# Side-chain swaps in a nanobody against a RelE/ParE family toxin

The surface covered by this nanobody takes in a β-strand near the target's N-terminus, the glycine-containing loop that follows it, and the faces of neighbouring helices. The target is a bacterial RelE/ParE family toxin from a type II toxin-antitoxin system.

Target sequence: MKRISAFFFATEGGSEPVRQWLVELGNPDKRIIGEDIKVIEFGWPRDYHPPSLVKNLDGAVCEVRSNISDKRIARVLFAVIGSEMILLHGFIKKSQKTPKPDLDLAKDRLKQYQRSHRHGKK

Starting nanobody (VHH): EVQLVESGGGVVQPGGSLRLSCAASGFTISTYWMYWYRQAAGIERELIARISPRGIIFYVDSVKGRFTISRDNSENTMYLQMNSLRAEDTGLYYCAKPESPKTVIGVERIWGQGTLVTVSS

The predicted pose of the binder on its target:
Amino acid sequence: MKRISAFFFATEGGSEPVRQWLVELGNPDKRIIGEDIKVIEFGWPRDYHPPSLVKNLDGAVCEVRSNISDKRIARVLFAVIGSEMILLHGFIKKSQKTPKPDLDLAKDRLKQYQRSHRHGKK
Amino acid sequence: EVQLVESGGGVVQPGGSLRLSCAASGFTISTYWMYWYRQAAGIERELIARISPRGIIFYVDSVKGRFTISRDNSENTMYLQMNSLRAEDTGLYYCAKPESPKTVIGVERIWGQGTLVTVSS
């Protein structure tokens, strides 16, 4: 039984940037990232392996780290609000550190979600 | 075979209302995340509302307060009640489900054929 359920952040106009990014990546990378997210959905907050699958970044923002094709690392920034795992931003980086612009984008999207969403308001 | 059939589109004046239906077959609607999208000319399909298996609902800001998503599990049908319609609501309206339970987060969508909504004087 899932402990939390992942879904895609949508902009005010209805764009779903993480979903579209995953579609553009295609298989096998899309599948690899999806399986890692599923591990988190079933084991949140601590019952998943390896423990390094998720890194806490800043405030409520966390990062899924997936080893994808061609020795790249996909990073999906997310937050958990109640039973919802909101997928905020996805990217592939060659460096080991999460760049500040990517983190700031995820934080901004989380603020947008909380202002707009029934679970994130009041 | 999985099918989604939208209906209820039409021509209405600004301020009017329409109720869209999404009849599902080949799967149980209450066990999946279900979605409404719309597509205006020259624009990508955009999410407007979604409902979880447990009934948790999300609306994008442009429709919040005007549109209501619901479902009738006994009829295996999802609805979109659209009130206070505006010209910018004109477009093709699609219901969607995740392609398969085998896809972990439901990245791919299975779409209906769409139903046209035109809001004009």
């Amino acid at each position: 039984m899932k402990r939390i359920s992942a879904f895609f952040f949508a902009t005010e106009g209805g764009s779903e940037p993480v979903r579209q990014w995953l579609v553009e990546l295609g298989n096998p990378d899309k599948r690899i990232i999806g399986e890692d997210i599923k591990v988190i959905e079933f084991g949140w907050p601590r019952d998943y392996h390896p423990p390094s699958l998720v890194k806490n970044l800043d405030g409520a923002v966390c990062e899924v780290r997936s080893n994808i094709s061609d020795k790249r690392i996909a990073r999906v920034l997310f937050a958990v609000i109640g039973s919802e795992m909101i997928l905020l931003h996805g990217f592939i980086k060659k460096s080991q550190k999460t760049p500040k612009p990517d983190l700031d984008l995820a934080k901004d999207r989380l603020k947008q979600y909380q202002r707009s969403h029934r679970h994130g308001k009041k | 075979e999985v099918q989604l059939v939208e209906s209820g589109g039409g021509v209405v004046q600004p301020g009017g209302s329409l109720r869209l239906s999404c009849a599902a077959s080949g799967f149980t609607i209450s066990t999946y995340w279900m979605y409404w999208y719309r597509q205006a000319a020259g624009i990508e399909r955009e999410l407007i509302a979604r409902i979880s298996p447990r009934g948790i609902i999300f609306y994008v800001d442009s429709v919040k307060g005007r549109f209501t998503i619901s479902r009738d599990n006994s009829e295996n049908t999802m609805y979109l009640q659209m009130n206070s319609l505006r010209a910018e609501d004109t477009g093709l309206y699609y219901c969607a489900k995740p392609e398969s339970p085998k896809t972990v987060i439901g990245v791919e969508r299975i779409w209906g054929q769409g139903t046209l909504v035109t809001v004009s004087s």

All structures and binding outcomes here are computed, not measured. Residues are numbered sequentially along each chain, without an antibody numbering scheme. Each round makes one or more swaps in the binder and compares the variant with the reference, the best design up to that point.

1. The swaps R50→V/F58→V put small, branched side chains at two CDR2 positions. In the starting design, R50 lies against target F7, and F58 against target A10 and H117. The variant is predicted to lose affinity for the target, and the reference stands. The variant cannot be placed reliably, so its contacts are unknown. Valine may be too short to reach these surfaces, although this round cannot apportion the loss between the swaps.

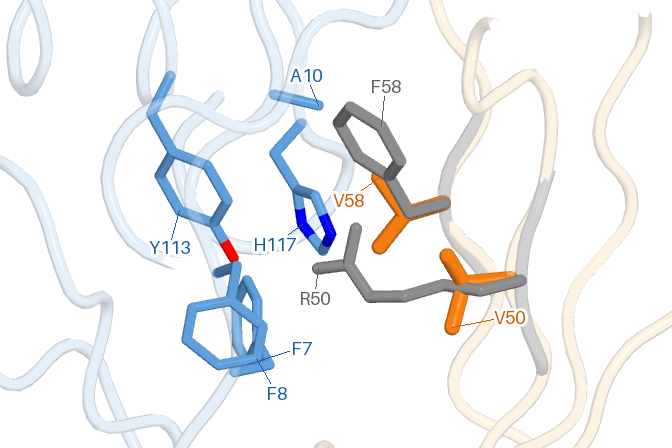
R50→V/F58→V is overlaid on the reference pose near target F7, A10 and H117, with old side chains in gray, new ones in orange and target residues in blue. Only one of the repeated predictions is pictured each time, with dashes for its possible hydrogen bonds; the discussion ignores those that don't recur across predictions.

2. Both swaps in I105→Y/E108→D fall in CDR3, where I105 touches target F8 and I37, and E108 forms a salt bridge with target K30. In the model, the variant engages the target about as strongly as the reference does, and neither swap is kept. D108 preserves the salt bridge. Y105 contacts target A6, F8, G34, I37 and L87, with hydrogen bonds to the backbones of A6 and G34. The added contacts bring no net benefit, though opposing effects of the two swaps remain possible.

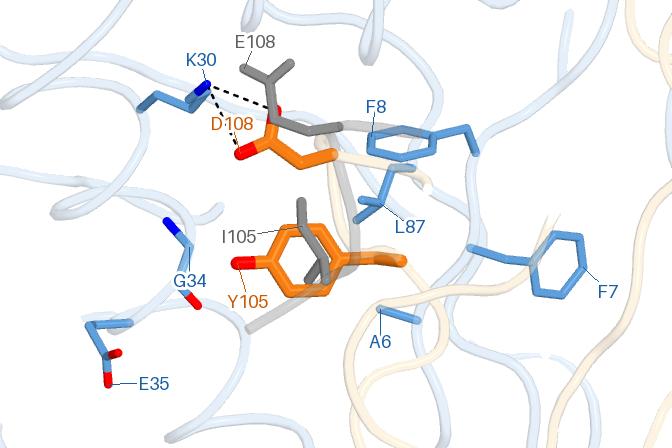
I105→Y/E108→D is shown with target A6, F8, K30, G34 and L87.

3. The pair I56→L/K102→N alters two peripheral residues: I56 in CDR2 grazes target S83 and E84, while K102 in CDR3 has no lasting partner. With these swaps, the nanobody becomes a tighter binder in the prediction, and the variant is the new reference. L56 rests against target E84, and N102 brushes target K38. The binder also shifts, so that its T103 hydrogen-bonds to the backbone of target A6, its V104 reaches target I37, and its I105 leaves target F8 and I37. The gain may come from this reseating, and this round alone credits neither swap.

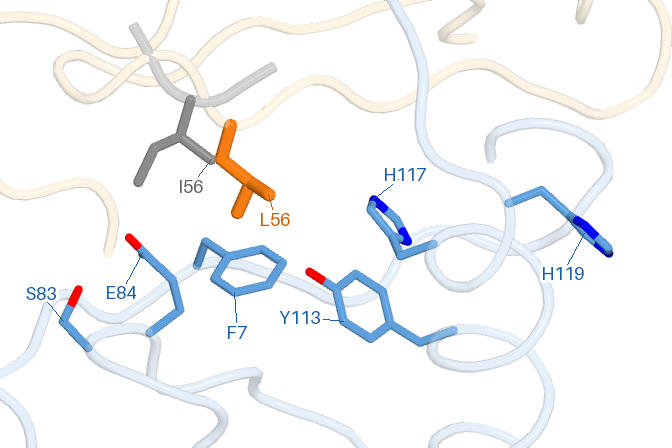
I56→L is shown with target F7, S83 and E84.

4. The swap I105→V shortens a CDR3 side chain that now only skims target G34. Its predicted affinity trails that of the reference, so isoleucine stays. V105 does settle against target G34, and the contacts alone do not explain the loss. One possibility is that the smaller side chain buries less of the helix surface.

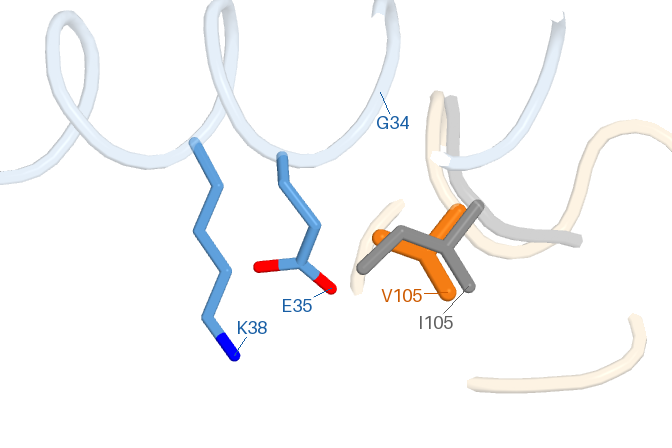
I105→V is shown beside target G34, E35 and K38.

5. The swap V107→I slightly enlarges a CDR3 residue that sits among target F8, R19, L22, V23 and K30 and hydrogen-bonds to R19 through its backbone. Predicted affinity is essentially unaltered, and valine is retained. I107 keeps that hydrogen bond and most of the same neighbours. This largely nonpolar pocket appears to accept an extra carbon without rewarding it.

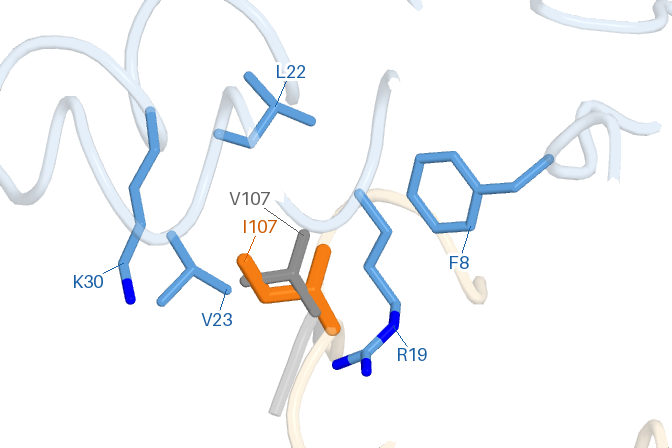
V107→I is shown among target F8, R19, L22, V23 and K30.

6. The swap V107→Y puts an aromatic ring in place of the same valine, between target F8, L22 and V23. The variant is expected to lose affinity and is set aside. Y107 touches only target K30, and the backbone hydrogen bond to target R19 is gone. The rigid ring probably cannot sit where a compact aliphatic group does.

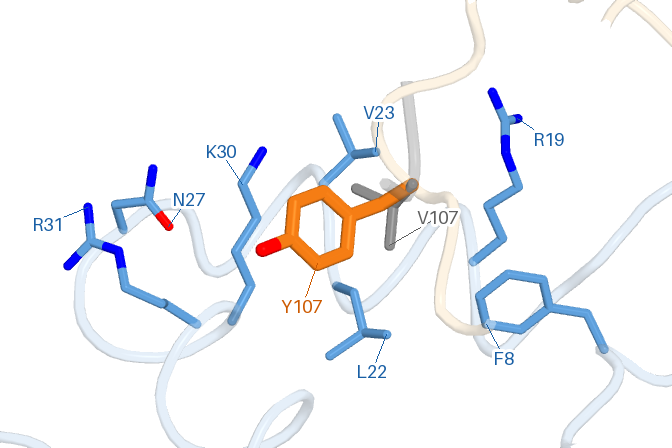
V107→Y is shown with target F8, R19, L22, V23 and K30.

7. The swap R50→V, now made alone, replaces the long CDR2 arginine that lies against target F7. The modelled variant engages the target far less strongly than the reference does, and R50 stays. No dependable bound structure emerges, so there are no new contacts to read. The round does isolate position 50, suggesting that arginine's reach, its charge or both matter more than its modest contact implies.

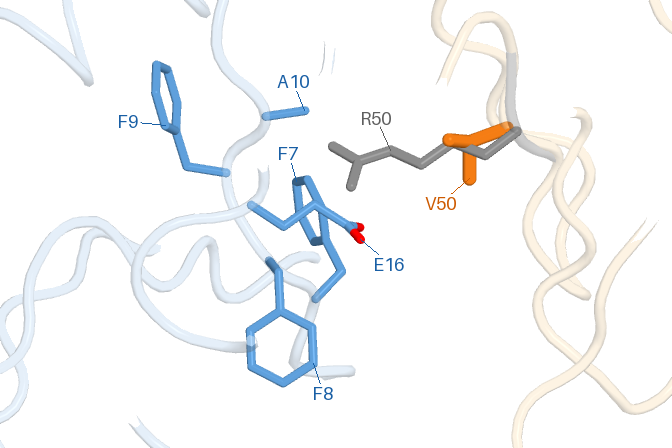
R50→V is overlaid on the reference pose near target F7, F8 and E16.

8. The swap V104→Y changes a CDR3 residue nestled between F8 on the target's strand and G34 and I37 on its helix. Once tyrosine is introduced, the nanobody is predicted to be a weaker binder, and the reference holds. Y104 finds no stable partner, the binder shifts, and its T103 loses the hydrogen bond to target A6. The recess beside the glycine seems too small for a ring.

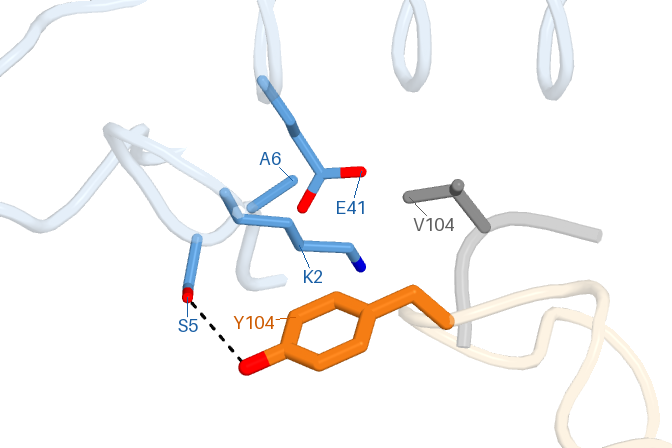
V104→Y is shown near target K2, S5, A6 and E41, with the reference binder overlaid on the variant's pose.

9. The swap V107→W brings the largest side chain to the position that contacts target F8, R19, L22, V23 and K30. Its computed affinity falls below that of the reference, and it is dropped. W107 reaches target G34 and I37 but gives up R19 and V23. As the pose moves, binder R109 loses its salt bridge to target E16, and binder T103 its hydrogen bond to target A6. As with tyrosine, bulk here apparently displaces the loop from its anchors.

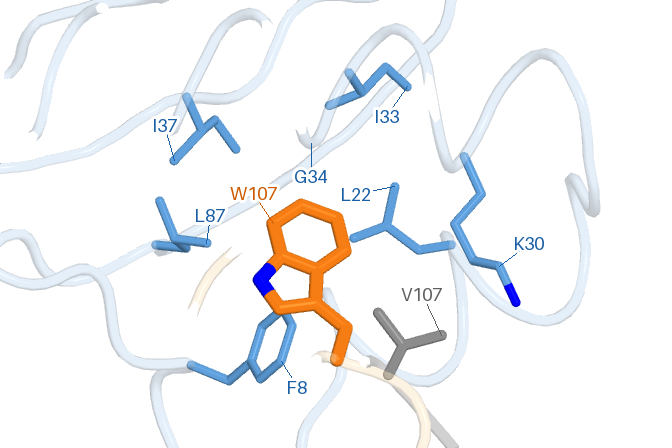
V107→W is shown with target F8, L22, K30, G34 and I37.

10. The pair R54→L/L56→F makes CDR2 more hydrophobic where R54 hydrogen-bonds to target S83 and L56 meets target E84. Predicted affinity is about unchanged, so the reference remains. L54 makes no persistent contact, and F56 only brushes target S83, E84 and G120. Unless the swaps offset each other, the hydrogen bond at this rim probably contributes little.

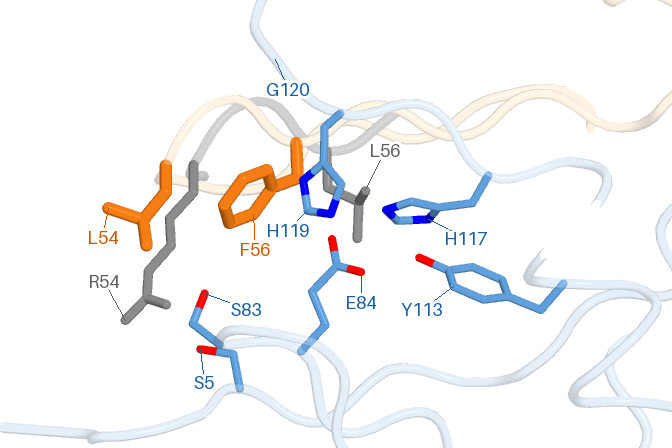
R54→L/L56→F is shown near target S83, E84 and G120.

11. The swap I105→L moves the branch point of the side chain that skims target G34, without changing its size. The variant is predicted to gain a great deal of affinity and becomes the reference. L105 lies against target G34 and E35. Elsewhere, binder F58 and V60 meet target G14 and G13, respectively, and binder D61 forms a backbone hydrogen bond with target E12. Binder Y37 loses its hydrogen bond to target E16, and binder R50 leaves target F7. Leucine branches farther from the backbone than isoleucine or valine, which may fit the helix better and let the binder settle onto the target's loop.

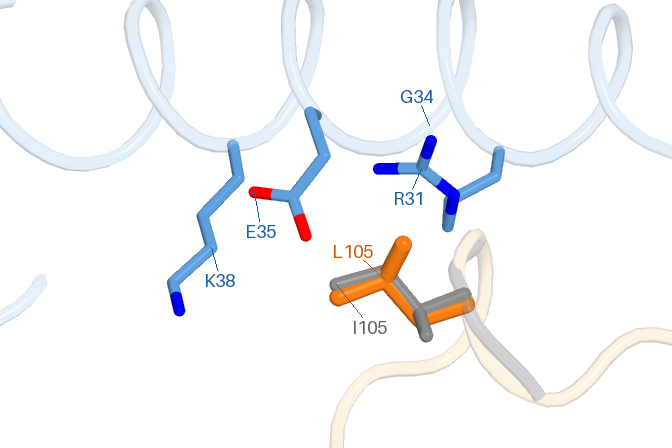
I105→L is shown beside target R31, G34, E35 and K38.

12. The swap E108→M removes the charge from a CDR3 residue that touches target V23 and pairs with target K30. In the model, the variant engages the target much less strongly than the reference does, and it is not kept. M108 still touches target V23, but the salt bridge disappears and the pose shifts. Binder F58 leaves target A10 and G14, and binder N102 loses a hydrogen bond to target E41. Since aspartate keeps the bridge in round 2, negative charge is the likely requirement.

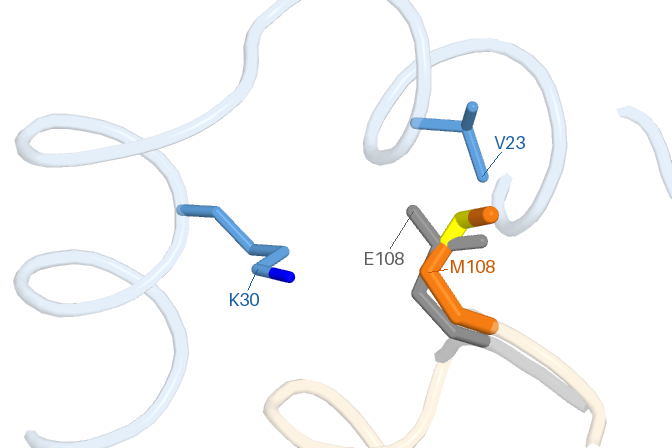
E108→M is shown with target V23 and K30.

13. The swap L56→I restores the starting residue at a CDR2 position where leucine now contacts target F7. With isoleucine back, the nanobody becomes a weaker binder in the prediction, so leucine stays. I56 meets target E84 instead of F7, and binder F58 loses contact with target G14. Leucine's shape seems better suited to reaching the aromatic ring, which suggests that it also contributes in round 3.

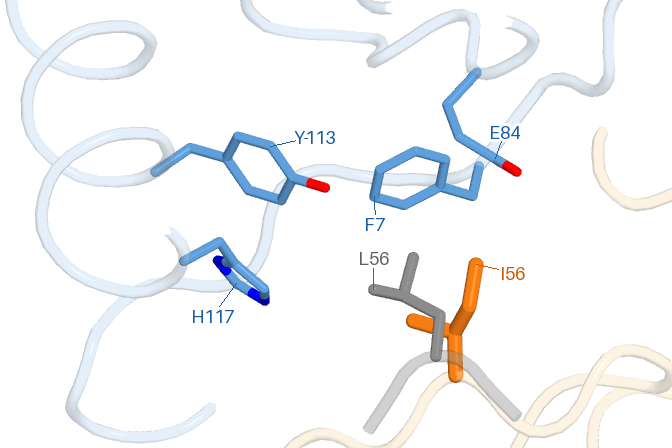
L56→I is shown with target F7, E84, Y113 and H117.

14. The swap V104→M places a longer, flexible side chain in the recess formed by target F8, G34 and I37. Its predicted affinity trails that of the reference by a wide margin, and valine stays. M104 keeps those neighbours and adds target L87, but binder L56, F58 and N102 lose their respective contacts with target F7, G14 and E41. Taken with the tyrosine result, this suggests that extra bulk here disturbs the fit of the wider interface.

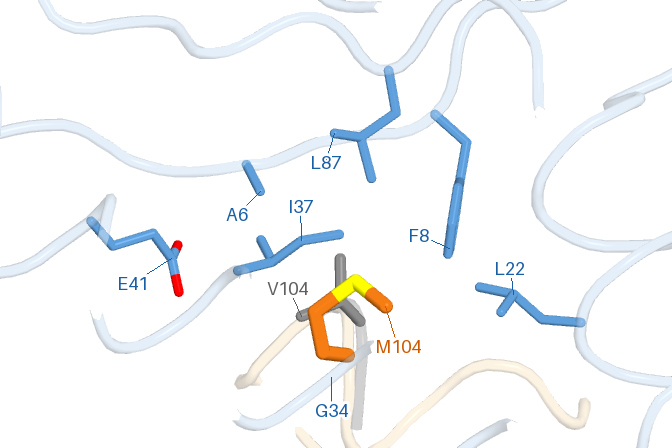
V104→M is shown among target F8, G34, I37 and L87.

15. The swap R109→Y replaces a CDR3 arginine that forms a salt bridge with target E16 while lying against the like-charged target R19. Predicted affinity is severely compromised, and the reference is unchanged. Y109 touches and hydrogen-bonds to target R19, and binder Y37 regains its hydrogen bond to target E16. However, the salt bridge is gone, and binder L56, F58 and V60 lose contacts with target F7, G14 and G13. The ion pair is probably worth more than relief from the nearby repulsion.

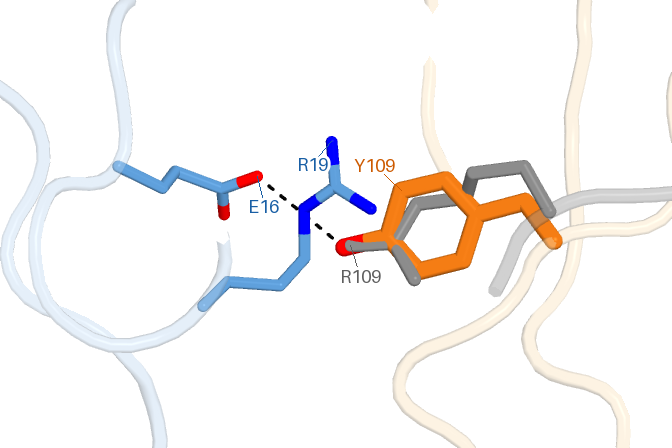
R109→Y is shown with target E16 and R19.

16. The swap R50→E reverses the charge of a residue that, in the present reference, forms a salt bridge with target E16 and hydrogen-bonds to the backbone of target F8. The variant is expected to lose affinity sharply and is discarded. Its position on the target is too uncertain to describe. Glutamate would presumably repel target E16, and like valine it cannot replace arginine's side chain as a hydrogen-bond donor.

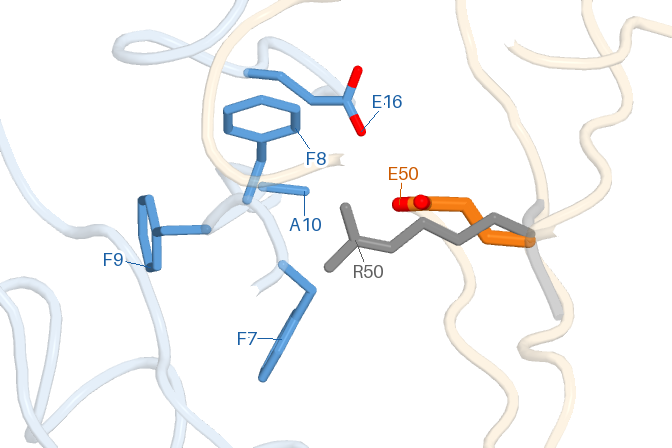
R50→E is overlaid on the reference pose near target F7, F8 and E16.

17. The swap T103→I removes the hydroxyl from a CDR3 residue that hydrogen-bonds to the backbone of target A6 and touches target F8. The modelled variant engages the target more strongly than the reference does, and takes its place. I103 gives up the hydrogen bond but lies against both F7 and F8 of the target. Covering this nonpolar stretch of strand plausibly gains more than a hydrogen bond that must compete with water.

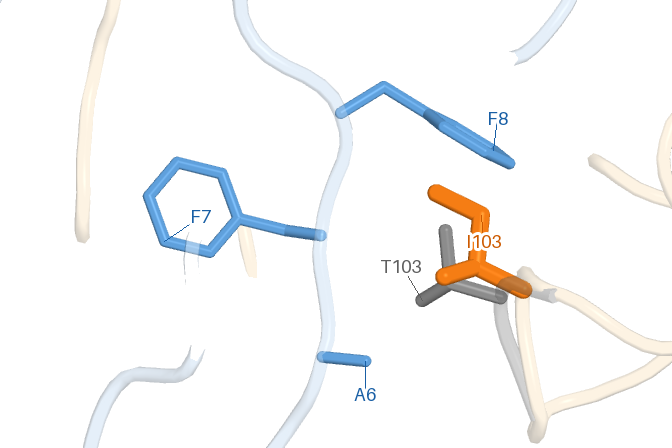
T103→I is shown with target A6, F7 and F8.

The best design overall carries I56→L/K102→N/T103→I/I105→L, from rounds 3, 11 and 17. It is predicted to bind far better than the starting nanobody, and its interface is modelled with confidence.

Final sequence: EVQLVESGGGVVQPGGSLRLSCAASGFTISTYWMYWYRQAAGIERELIARISPRGLIFYVDSVKGRFTISRDNSENTMYLQMNSLRAEDTGLYYCAKPESPNIVLGVERIWGQGTLVTVSS

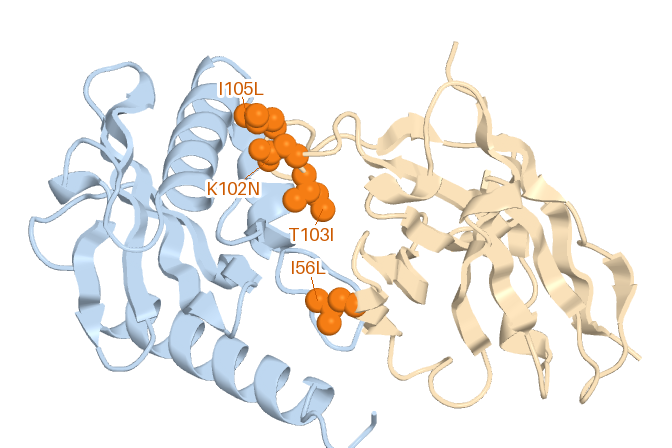
The whole final complex shows the target in pale blue and the binder in pale orange, with side chains that differ from the start as orange spheres.

Against this target, the predictions favor a CDR3 with closely fitted aliphatic side chains. These are isoleucine at binder position 103 over target F7 and F8, valine at 104 between target F8, G34 and I37, leucine at 105 along target G34 and E35, and valine or isoleucine at 107 beside target L22 and V23. In CDR2, leucine is preferred to isoleucine at 56, next to target F7. Binder F58 covers target A10 and G14, though its contribution is never tested alone.

Around this core, the predictions favor complementary charges: arginines at binder positions 50 and 109 for target E16, and an acidic residue at 108 for target K30. They disfavor removing or reversing those charges, enlarging position 104, placing an aromatic ring at 107, or using a β-branched residue at 105. Even a swap that adds local contacts can lower predicted affinity when it unsettles the rest of the interface.